The starting design is a 125-residue nanobody that lies against a helical face of an archaeal DUF357 domain-containing protein, mostly through its CDR3 loop. The structures and outcomes described here are a model's predictions, and none has been measured.

Target: MLKELVSKYVQTTERVLSDIHITKGSILVDVEKTQGVIEMAQRYLEDAKYYQKRNKLETSLASVAYCEGLLDALRLLGIVEFSW

Starting design: QVQLVESGGGLVQAGGSLRLSCAASGRTVSSLSMGWFRQAPGKEREFVAAITSYRGSTYYADSVKGRFTISRDNAKNTVYLQMNSLKPEDTAVYYCAATEAEMGLPGLVDAYDYWGQGTQVTVSS

A model of the two together, with the target as the first chain:
Amino acid sequence: MLKELVSKYVQTTERVLSDIHITKGSILVDVEKTQGVIEMAQRYLEDAKYYQKRNKLETSLASVAYCEGLLDALRLLGIVEFSW
Amino acid sequence: QVQLVESGGGLVQAGGSLRLSCAASGRTVSSLSMGWFRQAPGKEREFVAAITSYRGSTYYADSVKGRFTISRDNAKNTVYLQMNSLKPEDTAVYYCAATEAEMGLPGLVDAYDYWGQGTQVTVSS
Repeated sequence: MLKELVSKYVQTTERVLSDIHITKGSILVDVEKTQGVIEMAQRYLEDAKYYQKRNKLETSLASVAYCEGLLDALRLLGIVEFSW
Repeated sequence: QVQLVESGGGLVQAGGSLRLSCAASGRTVSSLSMGWFRQAPGKEREFVAAITSYRGSTYYADSVKGRFTISRDNAKNTVYLQMNSLKPEDTAVYYCAATEAEMGLPGLVDAYDYWGQGTQVTVSS
């Protein structure tokens, strides 16, 4: 069950990366859009706590990994500052 | 205690449409992230569609995109799956699922805490 689920996620991500392309030009990322991504990351963190309380540890870990990925993307793009 | 009851299944010809309903009790559907899964004989339960409690974002399996629509009716405390352009490969028992997580992880069976008993959809050629 878990092994097959991980395999499906890996396959889906491989398809996305094979088809992904960078849009042209620079984009403006204002504070409101940045705050929106941070708020979404916060929701995934709260979900991770929810799943942790219910002893769904794999699901909890996946939720907090989503949270970390969102924040790290903002950091790597130079939009926010923090360290792990 | 969240309870989910599916309805609306049945026999339909290929190319036809069907709307499934999932009536929730114990919690409002606006406070639940909900989804539809399906299971054909001899196969594992697979993801179909989901709607999050946070912002009502929707997600779909590739096999149903453009044909199926998930929606929420807060007044009736019900989530729907509108299924159009049905194909024989859509034949399955459809299960409604819910979690109190705000985003959940759409597509993960383990991300859902509450499950309905299922409703049969049969698409004839």

Numbering is sequential along each chain, with no antibody scheme. In CDR3, the backbone of residues 102 to 104 hydrogen-bonds to target Asp47. Ala101, Met103, Leu105 and Leu108 pack against target tyrosines, while Glu100, Glu102 and Asp113 pair with target Arg54, Arg43 and Lys56, respectively. CDR2 adds Tyr54 and Arg55, beside target Arg43 and Glu39. Every substitution is in the binder, and each variant is built on and compared with the running best, initially this design.

## Variant 1

What does Y54P + L108M do?

Result: It ranks far worse and is dropped. Tyr54 packs on target Arg43, and Leu108 on target Leu5 and Tyr9, but the variant has no reliable pose. Proline removes the aromatic ring and may distort CDR2, though methionine could also contribute.

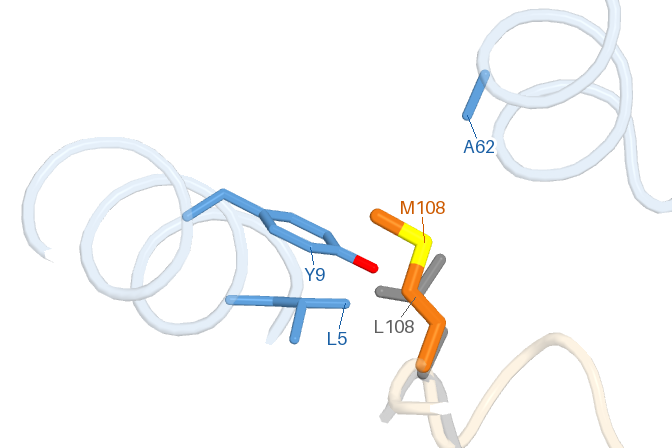
L108M, overlaid on the earlier pose near target Leu5, Tyr9 and Ala62, with the old side chain gray, the new one orange and target residues blue. Throughout, dashed lines are the polar contacts of just the one model drawn; only those that persist from model to model count as bonds in the text.

## Variant 2

How does R55T + A111G fare?

Result: It underperforms in silico and is set aside. Neutral Thr55 loses arginine's salt bridge to target Glu39, while Gly111 keeps the backbone hydrogen bond to target Tyr51. Met103 gains packing, but Leu108 leaves target Tyr9. The lost contacts or glycine's flexibility may explain the decline.

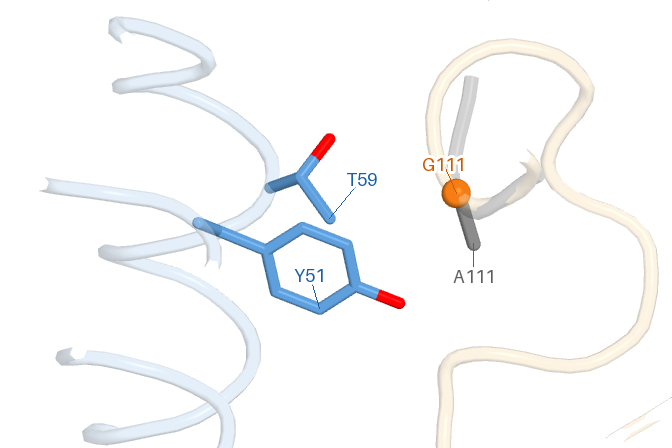
A111G beside target Tyr51 and Thr59.

## Variant 3

What follows from G104W + P106W in CDR3?

Result: The pair is predicted to diminish binding sharply and is discarded. No dependable pose emerges. Gly104's backbone normally bonds to target Asp47, an approach that may leave no room for tryptophan. Pro106 has no consistent contact but may shape the loop.

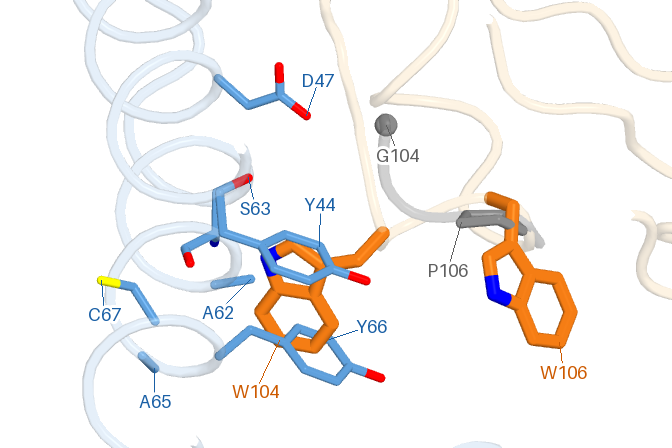
G104W + P106W, overlaid on the earlier pose near target Tyr44, Asp47 and Tyr66.

## Variant 4

How does G104F + L108Y compare?

Result: It ranks much worse, so the running best stands. The model cannot place it confidently. Rings replace both the glycine at target Asp47 and the leucine on target Leu5 and Tyr9, and crowding at either site is possible.

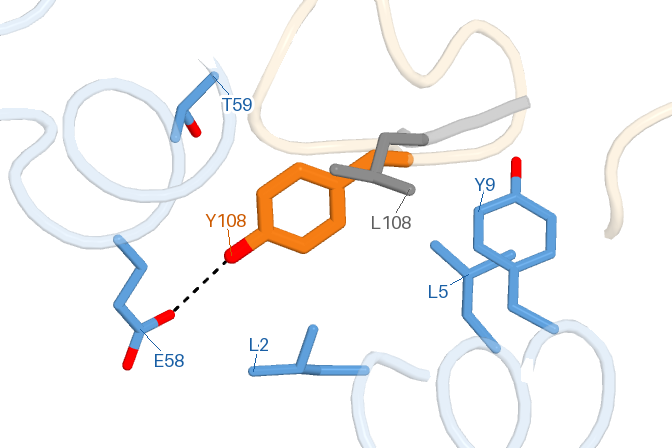
L108Y among target Leu2, Leu5, Tyr9 and Thr59.

## Variant 5

What is the effect of E100D + G107R?

Result: The variant underperforms badly in silico and is dropped. The shorter Asp100 still packs on target Tyr50 but loses the salt bridge to target Arg54. Arg107 only grazes target Tyr9 and Thr12, perhaps sacrificing glycine's backbone freedom for little return.

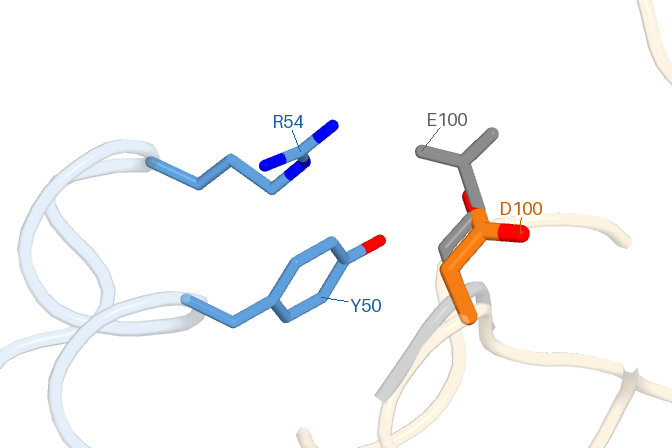
E100D beside target Tyr50 and Arg54.

## Variant 6

Where does E102D + L108I rank?

Result: It ranks better and becomes the running best. Asp102 keeps the salt bridge to target Arg43 and adds packing there, though its charge remains near target Asp47. Ile108 preserves the packing on target Leu5 and Tyr9. Asp110 gains a hydrogen bond to target Thr59, while Arg55 loses its salt bridge and Tyr112 its backbone bond to target Lys56. A snugger fit is plausible, but neither substitution can be credited alone.

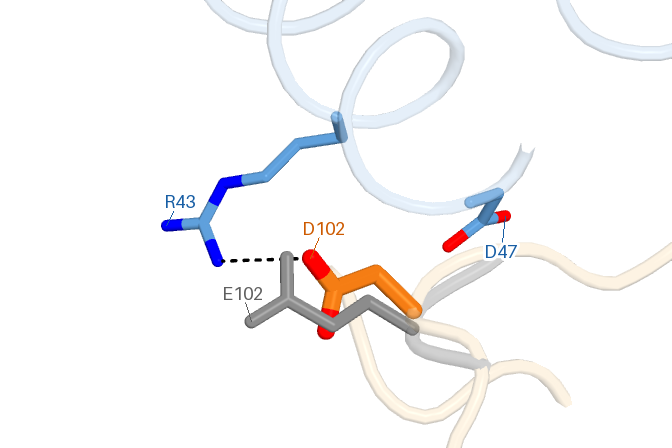
E102D beside target Arg43 and Asp47.

## Variant 7

What happens with P106G + A111L?

Result: Predicted binding diminishes greatly, and the pair is discarded. In the running best, the backbones of Pro106 and Ala111 bond to target Tyr9 and Tyr51, respectively. The variant has no trustworthy pose, perhaps because glycine loosens the loop or leucine crowds it.

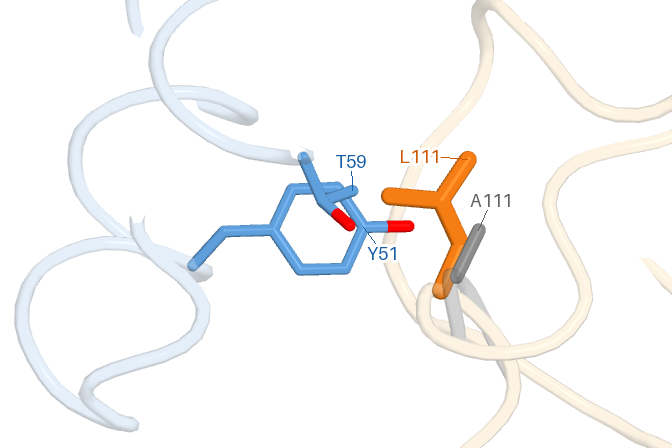
A111L, overlaid on the earlier pose near target Tyr51 and Thr59.

## Variant 8

How does Y54R + D110E perform?

Result: It ranks far worse and is not kept. Arg54 of the binder loses tyrosine's packing on target Glu39, Met40 and Arg43. Glu110 trades the hydrogen bond to target Thr59 for packing on target Met1, bringing its charge near target Glu4. Arg55 regains its salt bridge but approaches target Arg43. Lost packing and repulsion are likely costs.

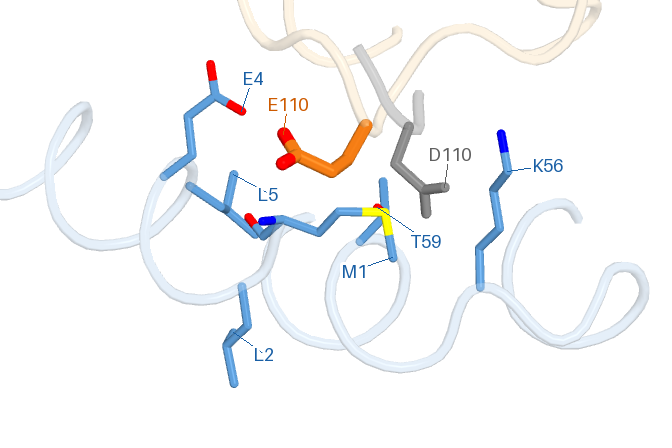
D110E among target Met1, Glu4, Lys56 and Thr59.

## Variant 9

What does D102W + G104N bring?

Result: It underperforms severely in silico and is dropped. No convincing pose forms. Tryptophan cannot make Asp102's salt bridge to target Arg43, and both substitutions add bulk where the backbone meets target Asp47.

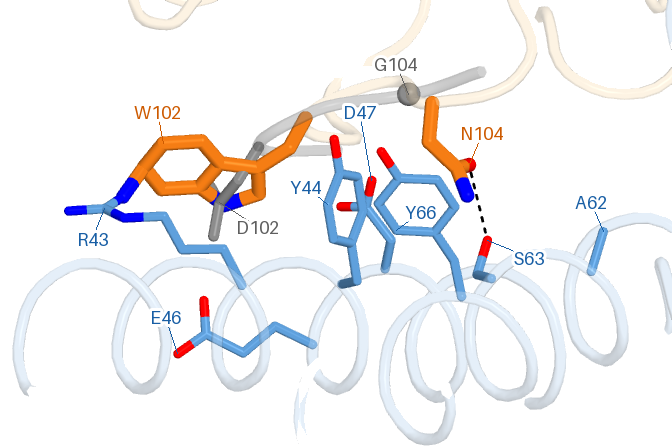
D102W + G104N near target Arg43, Tyr44 and Asp47.

## Variant 10

How does P106Y + I108F fare?

Result: It ranks worse, leaving the running best unchanged. Tyr106 loses proline's backbone bond to target Tyr9, and Phe108 packs on target Leu5 but no longer on Tyr9. Leu105 gains target Ala62, apparently too little compensation.

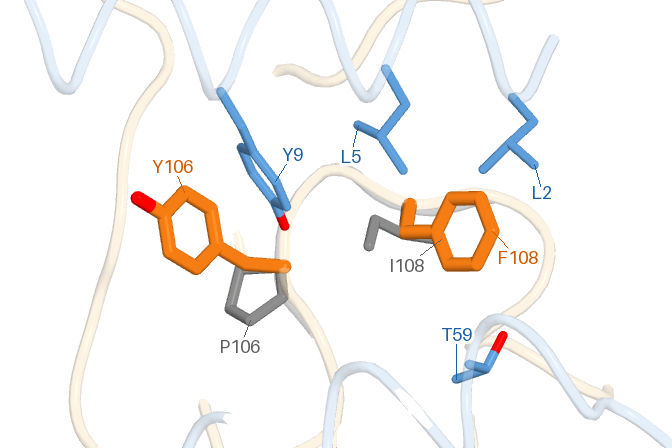
P106Y + I108F near target Leu5, Tyr9 and Thr59.

## Variant 11

What comes of A101R + D110E?

Result: A steep drop in predicted binding rules it out. The pose is uncertain. Ala101 nestles against target Asp47, Tyr50 and Tyr51, where arginine may not fit, and Glu110 again replaces the aspartate bonded to target Thr59.

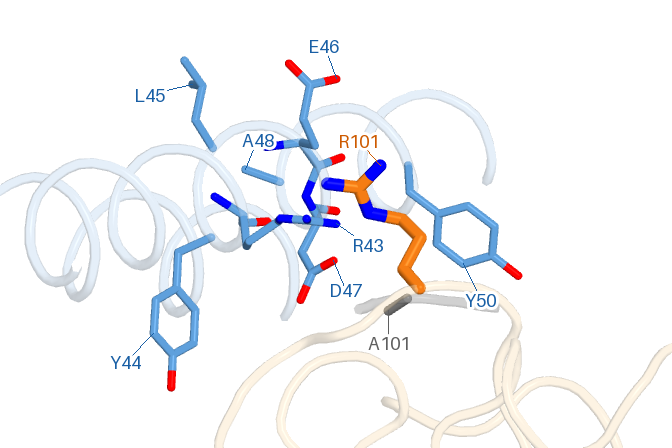
A101R, overlaid on the earlier pose near target Asp47 and Tyr50.

## Variant 12

How does M103A + G107D compare?

Result: It underperforms in silico and is set aside. Ala103 keeps the backbone bond to target Asp47 but loses methionine's packing on target Tyr44, and Tyr54, Ala101 and Asp102 also shed packing. Asp107 gains a salt bridge to target Lys8 and a hydrogen bond to target Tyr9. These exposed polar contacts may be worth less than the lost packing.

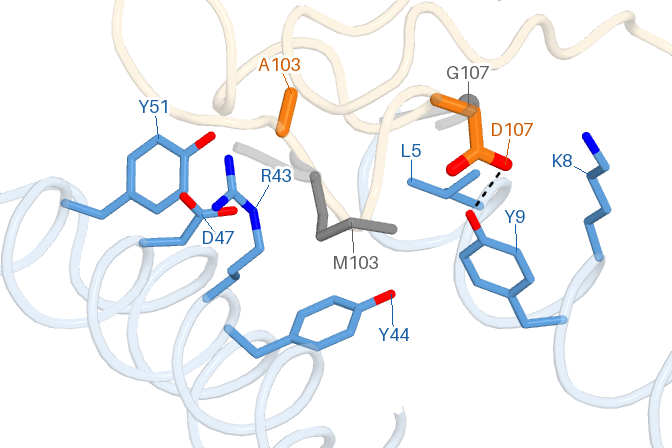
M103A + G107D near target Lys8, Tyr9, Tyr44 and Asp47.

## Variant 13

Where does Y54I + D110E rank?

Result: It ranks much worse and is discarded. The model finds no firm placement. Isoleucine lacks the flat ring that covers target Glu39, Met40 and Arg43, and the longer Glu110 may again miss target Thr59.

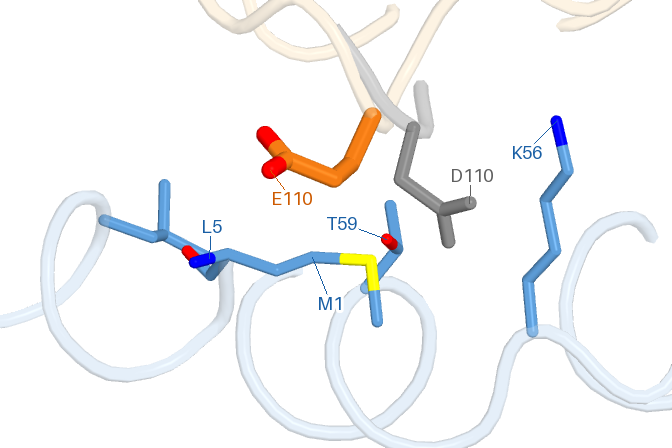
D110E near target Met1, Lys56 and Thr59.

## Variant 14

What does Y54T + P106T do?

Result: It is predicted to diminish binding greatly and is dropped. With no reliable pose, the cause is unclear. Thr54 offers less surface to target Met40 and Arg43, while Thr106 removes proline's rigidity beside target Tyr9.

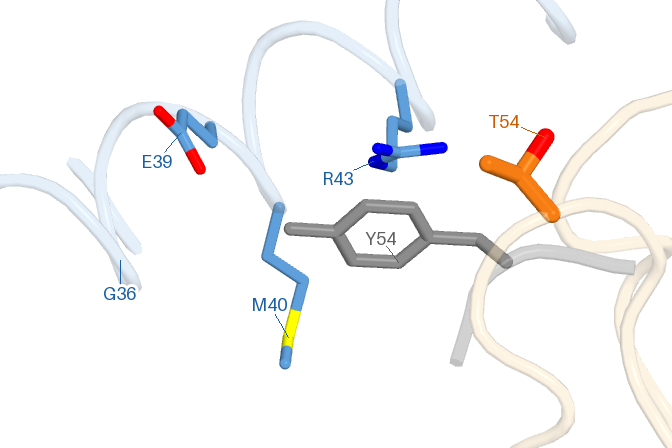
Y54T near target Glu39, Met40 and Arg43.

## Variant 15

How does M103Y + P106I perform?

Result: The running best outperforms it by far in silico and stays. The variant's pose is unresolved. A stiff tyrosine may fit target Tyr44 less well than flexible methionine, and the proline bonded to target Tyr9 is again removed.

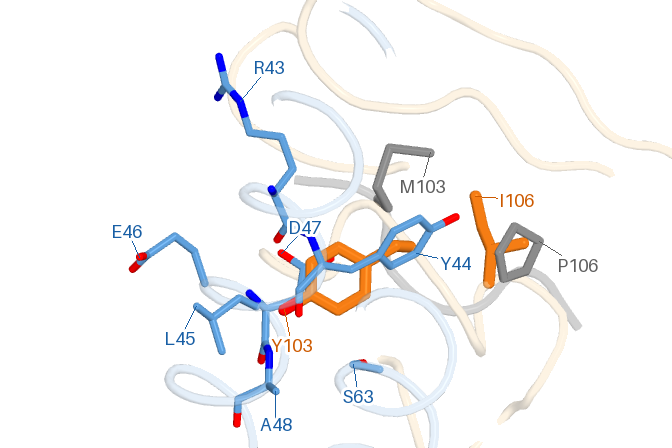
M103Y + P106I, overlaid on the earlier pose near target Tyr44, Asp47 and Ser63.

## Variant 16

What follows from D102N + I108W?

Result: The pair is predicted to boost binding and becomes the running best. Neutral Asn102 gives up the salt bridge but also sheds the repulsion from target Asp47. Its amide, both donor and acceptor, hydrogen-bonds to target Arg43, Glu46 and Asp47. Trp108 packs broadly on target Leu2, Leu5, Glu58, Thr59 and Ala62 and hydrogen-bonds to target Tyr9. Met103 and Val109 gain packing, while Asp110 loses its bond to target Thr59. Either substitution, or both, could drive the improvement.

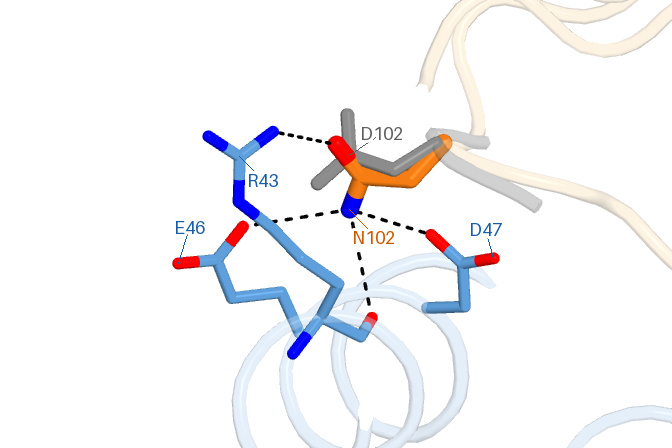
D102N among target Arg43, Glu46 and Asp47.

## Variant 17

How does R55A + G107H fare?

Result: It ranks far worse and is not kept. His107 packs on and hydrogen-bonds to target Tyr9, where glycine only brushed target Leu5. However, Ala55 loses arginine's packing on target Met40, Tyr54 loses Met40 and its hydrogen bond to target Glu39, and Val109 leaves target Met1. A loosened CDR2 may outweigh the gain.

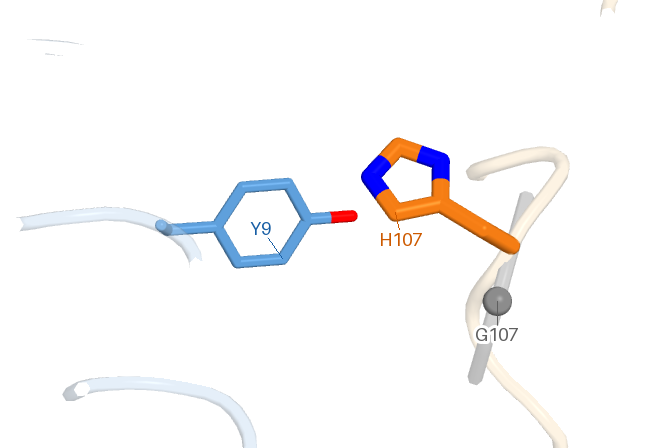
G107H beside target Tyr9.

## What the target favors

The best design is variant 16, carrying E102N + L108W relative to the start. It ranks better than the starting design, and its predicted interface is moderately confident.

Final design: QVQLVESGGGLVQAGGSLRLSCAASGRTVSSLSMGWFRQAPGKEREFVAAITSYRGSTYYADSVKGRFTISRDNAKNTVYLQMNSLKPEDTAVYYCAATEANMGLPGWVDAYDYWGQGTQVTVSS

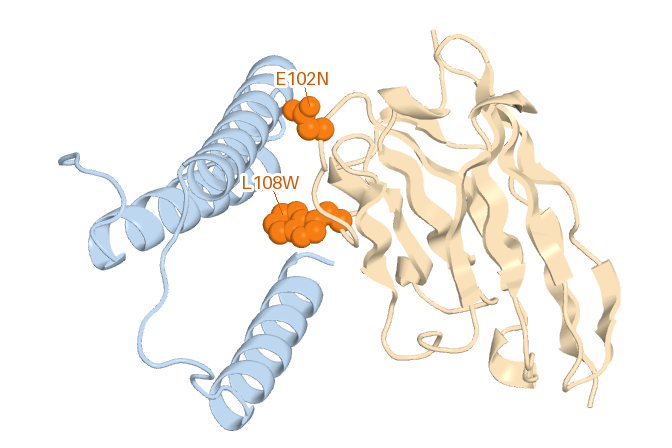
The final complex, with the target pale blue, the binder pale orange and side chains that differ from the start as orange spheres.

Because substitutions always come in pairs, preferences at single positions are inferences. The predictions favor a CDR3 backbone held against target Asp47, with small Ala101 and Gly104 and a flexible, hydrophobic Met103 across target Met40, Arg43 and Tyr44. At 102, a compact neutral amide suits the mixed charges of target Arg43, Glu46 and Asp47.

At 108 they favor tryptophan, which combines broad packing with a hydrogen bond to target Tyr9. Aromaticity alone is no guarantee, since the phenylalanine and tyrosine variants rank worse. Tyr54 and Arg55 supply long or broad side chains over target Met40, while Leu105 packs near target Tyr66 and Asp113 pairs with target Lys56.

The predictions discourage replacing Tyr54, Arg55, Gly104, Pro106 or Gly107, enlarging Ala101, and lengthening Asp110 to glutamate. They also suggest avoiding new contacts at the edge of the interface when these come at the expense of existing packing.